User: The target is a DUF6194 domain-containing protein from Actinomycetes: MTMAEITGFVADLDGVLTVRPGPDDGSPEISWGDTYFFYAPDGAVPTATQPFATLVTKNHPGDELSRLDRPDTFRLNVGAGRDAFAAATGRAPREAVPDDDTTDPGAVDTLIAHPVYGSLGWLAVVDPGPRTERAVRELLRTAHHLARARHERRAHTAPSGVITDR
The starting binder is an antibody Fv: VH: EVQLVQSGAEVKKPGSSVKVSCKASGGTFKNYAISWVRQAPGQGLEWMGAIIPGQDASNYAQKFQGRVTITADESTSTAYMELSSLRSEDTAVYYCARGREPSKPLEYWGQGTLVTVSS VL: NFMLTQPHSVSESPGKTVTISCTRSSMSILLASVQWYQQRPGSAPTTVIYEANKRASGVPDRFSGSIDSSSNSASLTISGLKTEDEADYYCQSTEIGYFDFVFGGGTKLTVL

Backbone model:
């Protein structure tokens, strides 16, 4: 799957806002070429919410194990929750990685725990291809569903993040 | 009326571990992020990590990766922070604080727990 | 990782207005959420501003927050200063796509 195919698939999901930092929007150069997917049905970039999925095209400080500085290489990152993480990895997000784990974080077309945020239940695929295409589509739908559920929970209650104790 | 009540002050030797508790009351515990933030004497606030009870998910600051373990017990509505291989520069007040998710604002703070590491 | 830079101290007279700045270092992607915390001596921090410009419950309307995207900074403004406002103030933010919290170095506000 190309970045354009992933972007098209995610953009067709309900309420998705796609954000691509670039040279004309005041964003830092390290973010140029990245893509962030939000559930934001009002069309405004959320300032208090993380994206449910991202496409990253280069190494970032502290996140270099996938070797994304290779030509035409990108990594899809997906927050699809605890159950999807366990199904993909055989462990809960906060469980220790076994000492004999030989998973290469830079292997292409391979579903892996996110090298930094696997402990939060994030999954990743470098250059998704035929082996991971079905899983990628399912994970993106799951992540979107969870993001929508979180958004709807906020909409149906008083602002639960601002609770008075006075 | 969320309240976060932490365990009492501790004095530790270098090389040992400390485990600080943070009991939540007056609100929902599951699915709210509990962060741990420390403050060395005369210094600023430093985020250590967080846990989301009920999601088996945690996130640790890179500086503390490998030394910190954050856990939660839903049946007692209590979060725990354990810091191992203690050094004198780990002397600090340790706070727990609650937000909605790992990236959300810290809305409620515990009273702090002084941990003193001395030979 | 990014840094949040605050002035070490600011001072002003009762009844006047003070602004505390919080500047992000090399990375600013999108308008990331910015929080402000107040810490009085010997006390735990309390939240005064969240999501850049929203006041926490019970915070007087003389506290306000703002963002200046062109300078990559946030500001906490306290008008009508009172002696009870004397405290340390910390900004805090995250980076979109990364879940680590970053605090500014803190600003000591003295009300003379």
């Amino acid at each position: 799957m190309t970045m354009a195919e992933i972007t098209g698939f995610v953009a067709d999901l309900d309420g998705v806002l796609t954000v691509r930092p670039g040279p004309d929007d005041g964003s830092p150069e390290i973010s140029w070429g990245d893509t962030y997917f939000f559930y934001a049905p009002d069309g405004a970039v959320p300032t208090a919410t993380q994206p449910f999925a991202t496409l990253v095209t280069k190494n970032h400080p502290g996140d270099e194990l996938s070797r994304l500085d290779r030509p035409d290489t990108f990594r899809l990152n997906v927050g699809a929750g605890r159950d999807a993480f366990a199904a993909a990895t055989g462990r809960a997000p906060r469980e220790a990685v076994p000492d004999d784990d030989t998973t290469d974080p830079g292997a292409v077309d391979t579903l892996i725990a996110h090298p930094v945020y696997g402990s939060l239940g994030w999954l990743a695929v470098v250059d998704p291809g035929p082996r991971t295409e079905r899983a990628v589509r399912e994970l993106l739908r799951t992540a979107h569903h969870l993001a929508r559920a979180r958004h709807e929970r906020r909409a149906h209650t008083a602002p639960s993040g601002v609770i008075t104790d006075r | 009326e969320v309240q976060l009540v932490q365990s009492g002050a501790e004095v530790k030797k270098p090389g040992s571990s400390v485990k600080v508790s943070c009991k939540a009351s007056g609100g929902t515990f599951k699915n709210y992020a509990i962060s741990w933030v420390r403050q060395a004497p005369g210094q600023g606030l430093e985020w250590m990590g967080a846990i989301i009870p009920g999601q088996d998910a945690s996130n640790y600051a890179q500086k503390f990766q490998g030394r910190v373990t954050i856990t939660a017990d839903e049946s007692t509505s209590t979060a725990y922070m354990e810091l191992s291989s203690l050094r004198s520069e780990d002397t600090a007040v340790y706070y727990c604080a609650r937000g909605r998710e790992p990236s959300k604002p810290l809305e409620y703070w515990g009273q702090g727990t002084l941990v003193t590491v001395s030979s | 990782n990014f840094m949040l830079t605050q002035p070490h101290s600011v001072s002003e007279s009762p009844g006047k207005t003070v602004t505390i700045s919080c500047t992000r270092s090399s990375m600013s992607i999108l308008l990331a959420s910015v929080q402000w915390y107040q810490q009085r001596p010997g006390s735990a921090p309390t939240t005064v501003i969240y999501e850049a410009n929203k006041r926490a419950s019970g915070v007087p309307d003389r506290f306000s927050g703002s963002i200046d995207s062109s300078s990559n900074s946030a500001s906490l403004t306290i008008s009508g200063l009172k002696t009870e406002d004397e405290a340390d103030y910390y900004c805090q933010s995250t980076e979109i796509g990364y879940f680590d919290f970053v605090f500014g170095g803190g600003t000591k506000l003295t009300v003379l």
Where do they meet?

Model: The heavy chain (HC) faces target residues R82, R94, L120 and R150, while the light chain (LC) covers the T47–P51 loop and nearby aromatics. Numbering is sequential along each chain, and residues without HC or LC belong to the target. All structures and binding effects here are inferred by computation, not observed.

User: What happens with HC D56→T?

Model: In CDR-H2, the aspartate forms salt bridges with R82 and R94 and a backbone hydrogen bond with R94. The mutation is computed to be strongly unfavorable. No reliable pose emerges, probably because neutral threonine cannot balance the arginines.

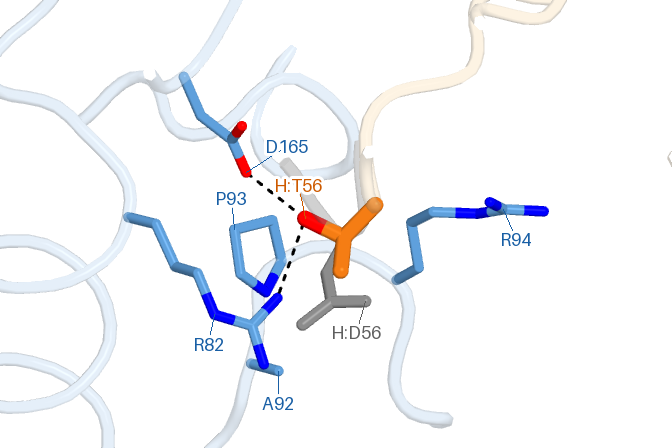
HC D56→T near R82 and R94, with the old side chain gray, the new one orange and target residues blue. Throughout, dashed lines are the polar contacts of just the one model drawn; the description keeps to bonds found in a majority of the models.

User: And LC M27→G?

Model: This CDR-H3-distant methionine, in CDR-L1, only grazes P28 and I30. The modelled interface deteriorates. The pose shifts and CDR-H2 loses backbone hydrogen bonds to R82 and R94, so glycine may loosen a loop that helps position the antibody.

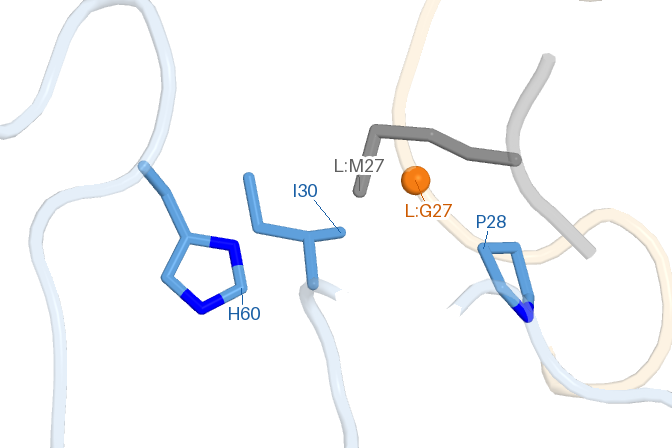
LC M27→G with P28, I30 and H60.

User: What about HC P102→F?

Model: The proline, in CDR-H3, scarcely reaches L120. The modelled interface improves greatly, and this variant becomes the parent, the design that subsequent mutations build on. Phenylalanine rests against L120 in a shifted pose, plausibly burying hydrophobic surface that proline leaves uncovered.

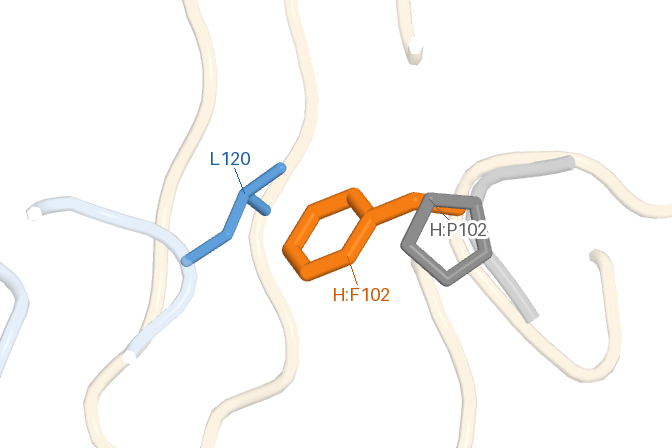
HC P102→F beside L120.

User: How do LC L30→I, LC E95→T and LC I96→L fare together?

Model: LC L30 touches T47 and A48. In CDR-L3, the LC E95 backbone bonds to Q50, and LC I96 meets Y36 and P51. The combination is computed to be strongly unfavorable. The Q50 bond survives, but LC I30 moves to G26, LC L96 trades P51 for F38, and HC D56 loses its R82 salt bridge. Altered shapes may displace the antibody, though no single mutation can be blamed.

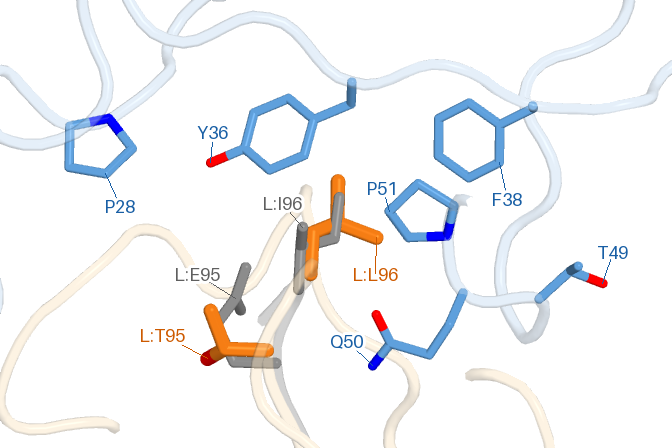
LC I96→L and LC E95→T with Y36, F38, Q50 and P51.

User: What does HC S58→T do?

Model: This CDR-H2 serine makes backbone hydrogen bonds with S119. The modelled interface deteriorates. Threonine keeps them and reaches R94, but the pose shifts and heavy-chain contacts with A92, I163 and D165 disappear, perhaps outweighing the gain.

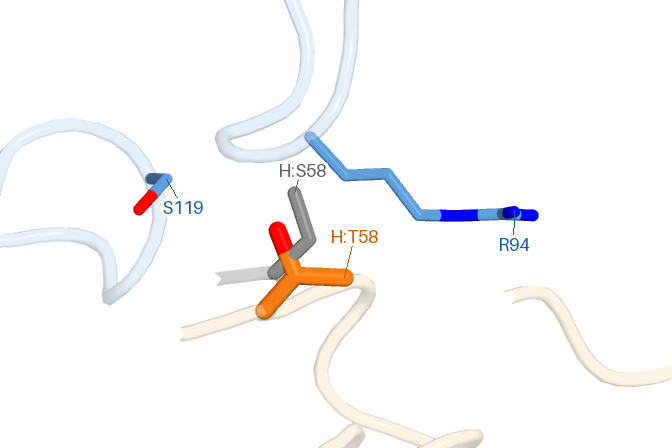
HC S58→T with R94 and S119.

User: And HC D56→L?

Model: In the parent, the aspartate pairs with R82, touches A92 and bonds to the R94 backbone. With leucine the modelled interface deteriorates sharply, leaving no dependable pose. Both a polar and a hydrophobic replacement fail, suggesting that the negative charge matters.

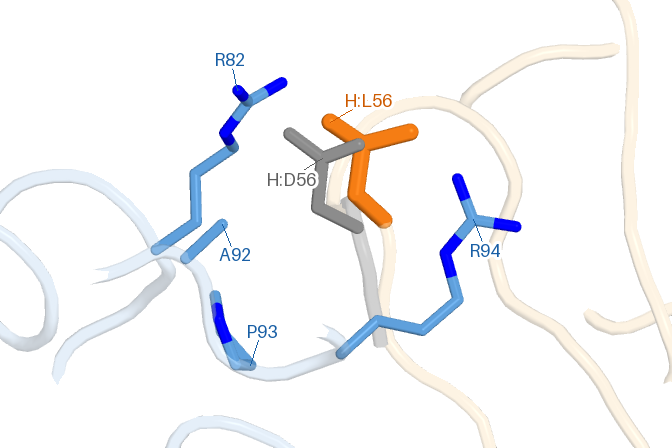
HC D56→L among R82, A92, P93 and R94.

User: What about LC L31→E?

Model: This CDR-L1 leucine just brushes T47. Glutamate is computed to be strongly unfavorable, and the antibody cannot be placed with confidence. So faint a contact does not explain the result; the charge might disturb the loop or repel nearby D25.

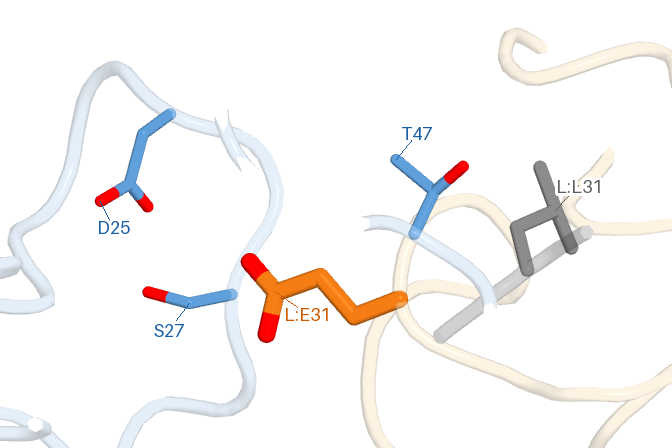
LC L31→E laid onto the parent's pose, with D25, S27 and T47.

User: What if HC S58→T is combined with HC K104→M and LC L30→K?

Model: HC S58 bonds to S119, HC K104 bonds to the A48 backbone while lying near positive R154, and LC L30 touches T47 and A48. The trio is computed to be favorable and becomes the parent. In a shifted pose, HC T58 adds R94, HC M104 lies against A48 and R154, and LC K30 has no steady partner. Relieving repulsion with R154 is a plausible reason, since the threonine alone is unfavorable, but the trial does not isolate it.

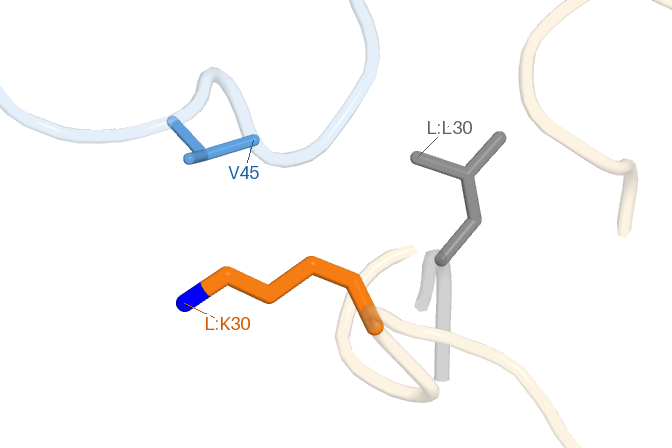
LC L30→K near V45, with the old binder laid onto the new pose.

User: How does LC S33→Q fare?

Model: The CDR-L1 serine lightly touches T47. The mutation is computed to be unfavorable. Glutamine makes fuller contact with T47, so the contacts offer no clear explanation; a longer side chain may be awkward so near the target loop.

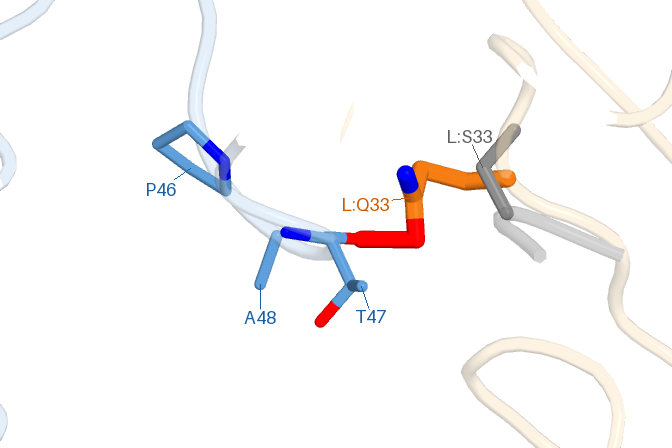
LC S33→Q with P46, T47 and A48.

User: And HC Q55→D, HC A57→L and HC M104→P together?

Model: HC Q55 skims R82 and P93, HC A57 touches L120, and HC M104 contacts A48 and R154. The modelled interface improves, and all three pass into the parent. HC D55 takes over the R82 salt bridge from HC D56, HC L57 spans R82, P93 and L120, and HC P104 keeps A48. Elsewhere, HC E101 gains a salt bridge with R153, and the HC I70 backbone bonds to R94. Charge pairing and fuller packing probably both help, though their shares are unknown.

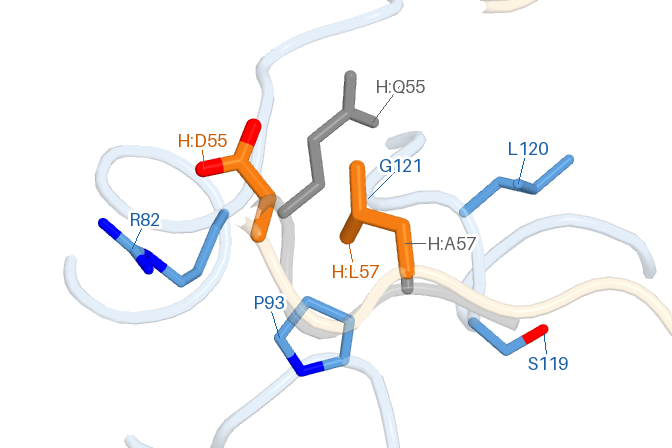
HC A57→L and HC Q55→D with R82, P93 and L120.

User: What does LC F99→I do?

Model: This CDR-L3 ring sits among Q50, Y117, L120 and W122. The modelled interface deteriorates. Isoleucine keeps the same neighbors, while CDR-L1 loses contacts with G26, S27 and T47. The smaller, branched side chain may fill this aromatic pocket less well.

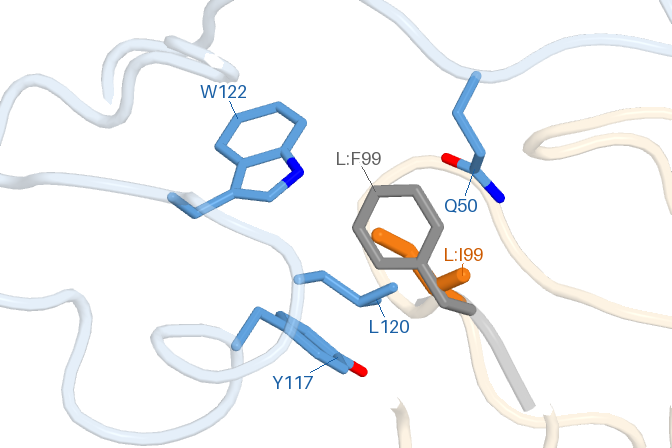
LC F99→I among Q50, Y117, L120 and W122.

User: And next door, LC Y98→Q?

Model: The tyrosine hydrogen-bonds to H60 and, through its backbone, to Q50. The modelled interface is essentially unchanged in quality, so the parent stays. Glutamine retains only the Q50 bond, suggesting that the H60 bond is dispensable.

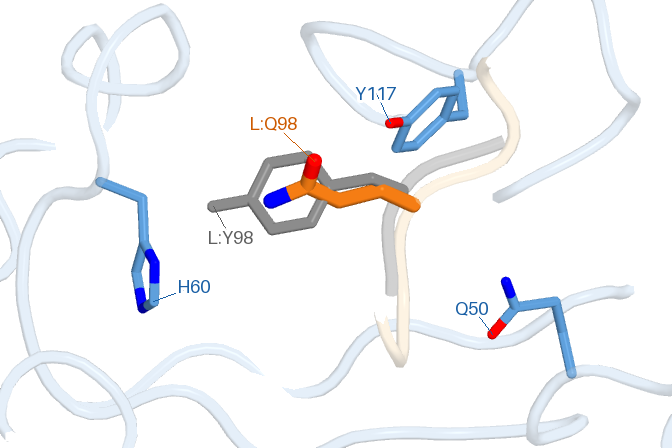
LC Y98→Q with Q50, H60 and Y117.

User: What about HC R100→W, HC E107→P and LC A56→P?

Model: HC R100 lies against R154, HC E107 against P159, and LC A56 grazes S160 and G161. The set is computed to be roughly neutral and is not kept. Tryptophan covers R154, T157 and P159, HC P107 retains P159, and LC P56 brushes S160. CDR-L1 loses contacts with G26 and S27, which may cancel the gain.

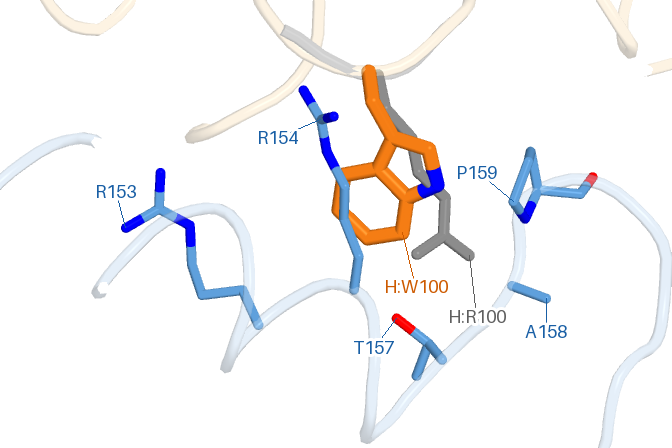
HC R100→W with R153, R154, T157 and P159.

User: How do HC L57→A, HC R100→L and HC E101→M fare?

Model: HC L57 spans R82, P93 and L120, and HC R100 touches R154. HC E101 touches R150, pairs with R153 and makes a backbone bond to R154. Together the mutations are computed to be unfavorable. Alanine keeps only L120, methionine only R150, and HC L100 meets T157. The R82 salt bridge passes back from HC D55 to HC D56. Reduced packing and the lost R153 pairing could each contribute.

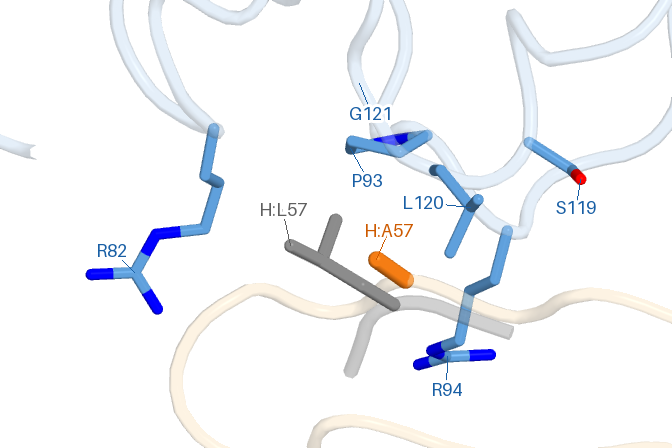
HC L57→A with R82, P93, R94 and L120.

User: What happens with LC S28→Y, LC I29→K and LC K30→F?

Model: LC S28 shares a backbone bond with G26, LC I29 touches P21 and S27, and LC K30 now meets V45 and T47. The modelled interface holds about level, and the parent is retained. Tyrosine loses the G26 bond, LC K29 keeps S27, and phenylalanine reaches V19 and V45. New hydrophobic contact may offset the losses.

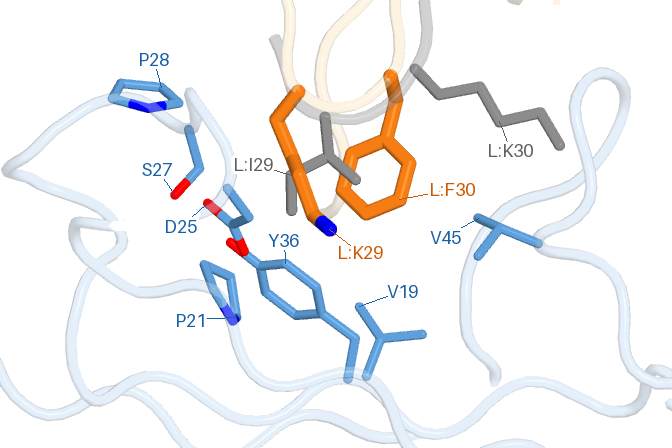
LC I29→K and LC K30→F with V19, P21, S27 and V45.

User: And HC L57→V?

Model: The leucine contacts R82, P93 and L120. With valine, the modelled interface deteriorates. It keeps P93 and L120 but misses R82, and both the HC D55 salt bridge and the HC I70 bond to R94 vanish. Leucine's extra reach seems to support this whole arrangement.

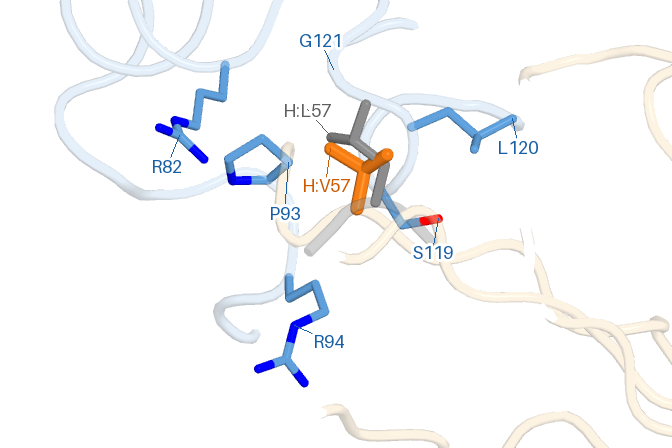
HC L57→V with R82, P93, R94 and L120.

User: What about HC F102→M?

Model: In the current parent, the ring rests against R150. Methionine is computed to make little difference, so phenylalanine stays. The new side chain meets L120, while HC E101 loses its backbone bond to R154. Hydrophobic bulk apparently matters more here than aromaticity.

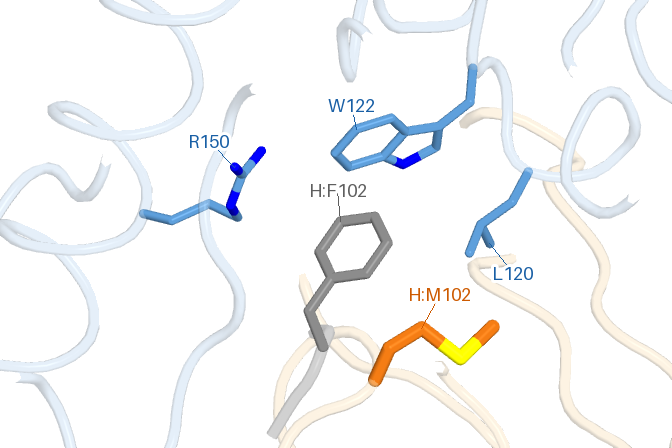
HC F102→M with L120, W122 and R150.

User: Which design comes out best overall?

Model: It carries HC Q55→D, HC A57→L, HC S58→T, HC P102→F, HC K104→P and LC L30→K. Its interface is confidently modelled and computed to be far more favorable than the starting one.
Its sequence is: VH: EVQLVQSGAEVKKPGSSVKVSCKASGGTFKNYAISWVRQAPGQGLEWMGAIIPGDDLTNYAQKFQGRVTITADESTSTAYMELSSLRSEDTAVYYCARGREFSPPLEYWGQGTLVTVSS VL: NFMLTQPHSVSESPGKTVTISCTRSSMSIKLASVQWYQQRPGSAPTTVIYEANKRASGVPDRFSGSIDSSSNSASLTISGLKTEDEADYYCQSTEIGYFDFVFGGGTKLTVL

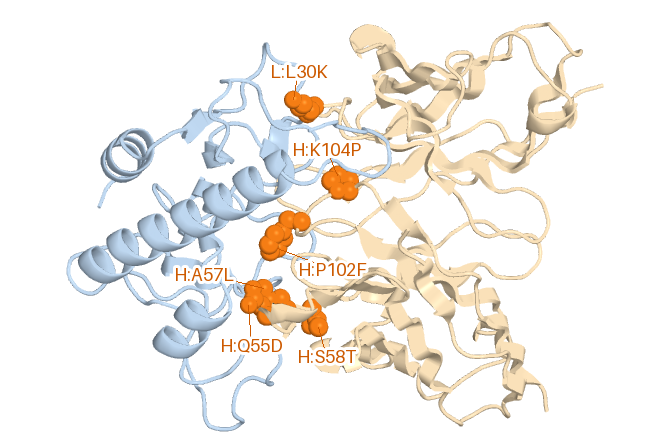
The whole final complex, with the target pale blue, the binder pale orange and side chains that differ from the start as orange spheres.

User: So what does this target want from a binder?

Model: The predictions favor acidic side chains facing its arginines: HC D56 at R94 most clearly and, on evidence from combined mutations, HC D55 at R82 and HC E101 at R153. They also favor hydrophobic bulk around L120, with leucine at HC 57, phenylalanine or methionine at HC 102, and phenylalanine at LC 99. CDR-L3 backbone bonds to Q50 and LC I96 against Y36, F38 and P51 complete the core. An uncharged residue at HC 104, near R154, accompanies improvement, while LC 98 and LC 28–30 tolerate some variation.

The predictions argue against removing the charge at HC 56, shrinking HC 57 or LC 99, and placing glycine at LC 27, glutamate at LC 31 or glutamine at LC 33, even though the residues those last three replace hardly touch the target.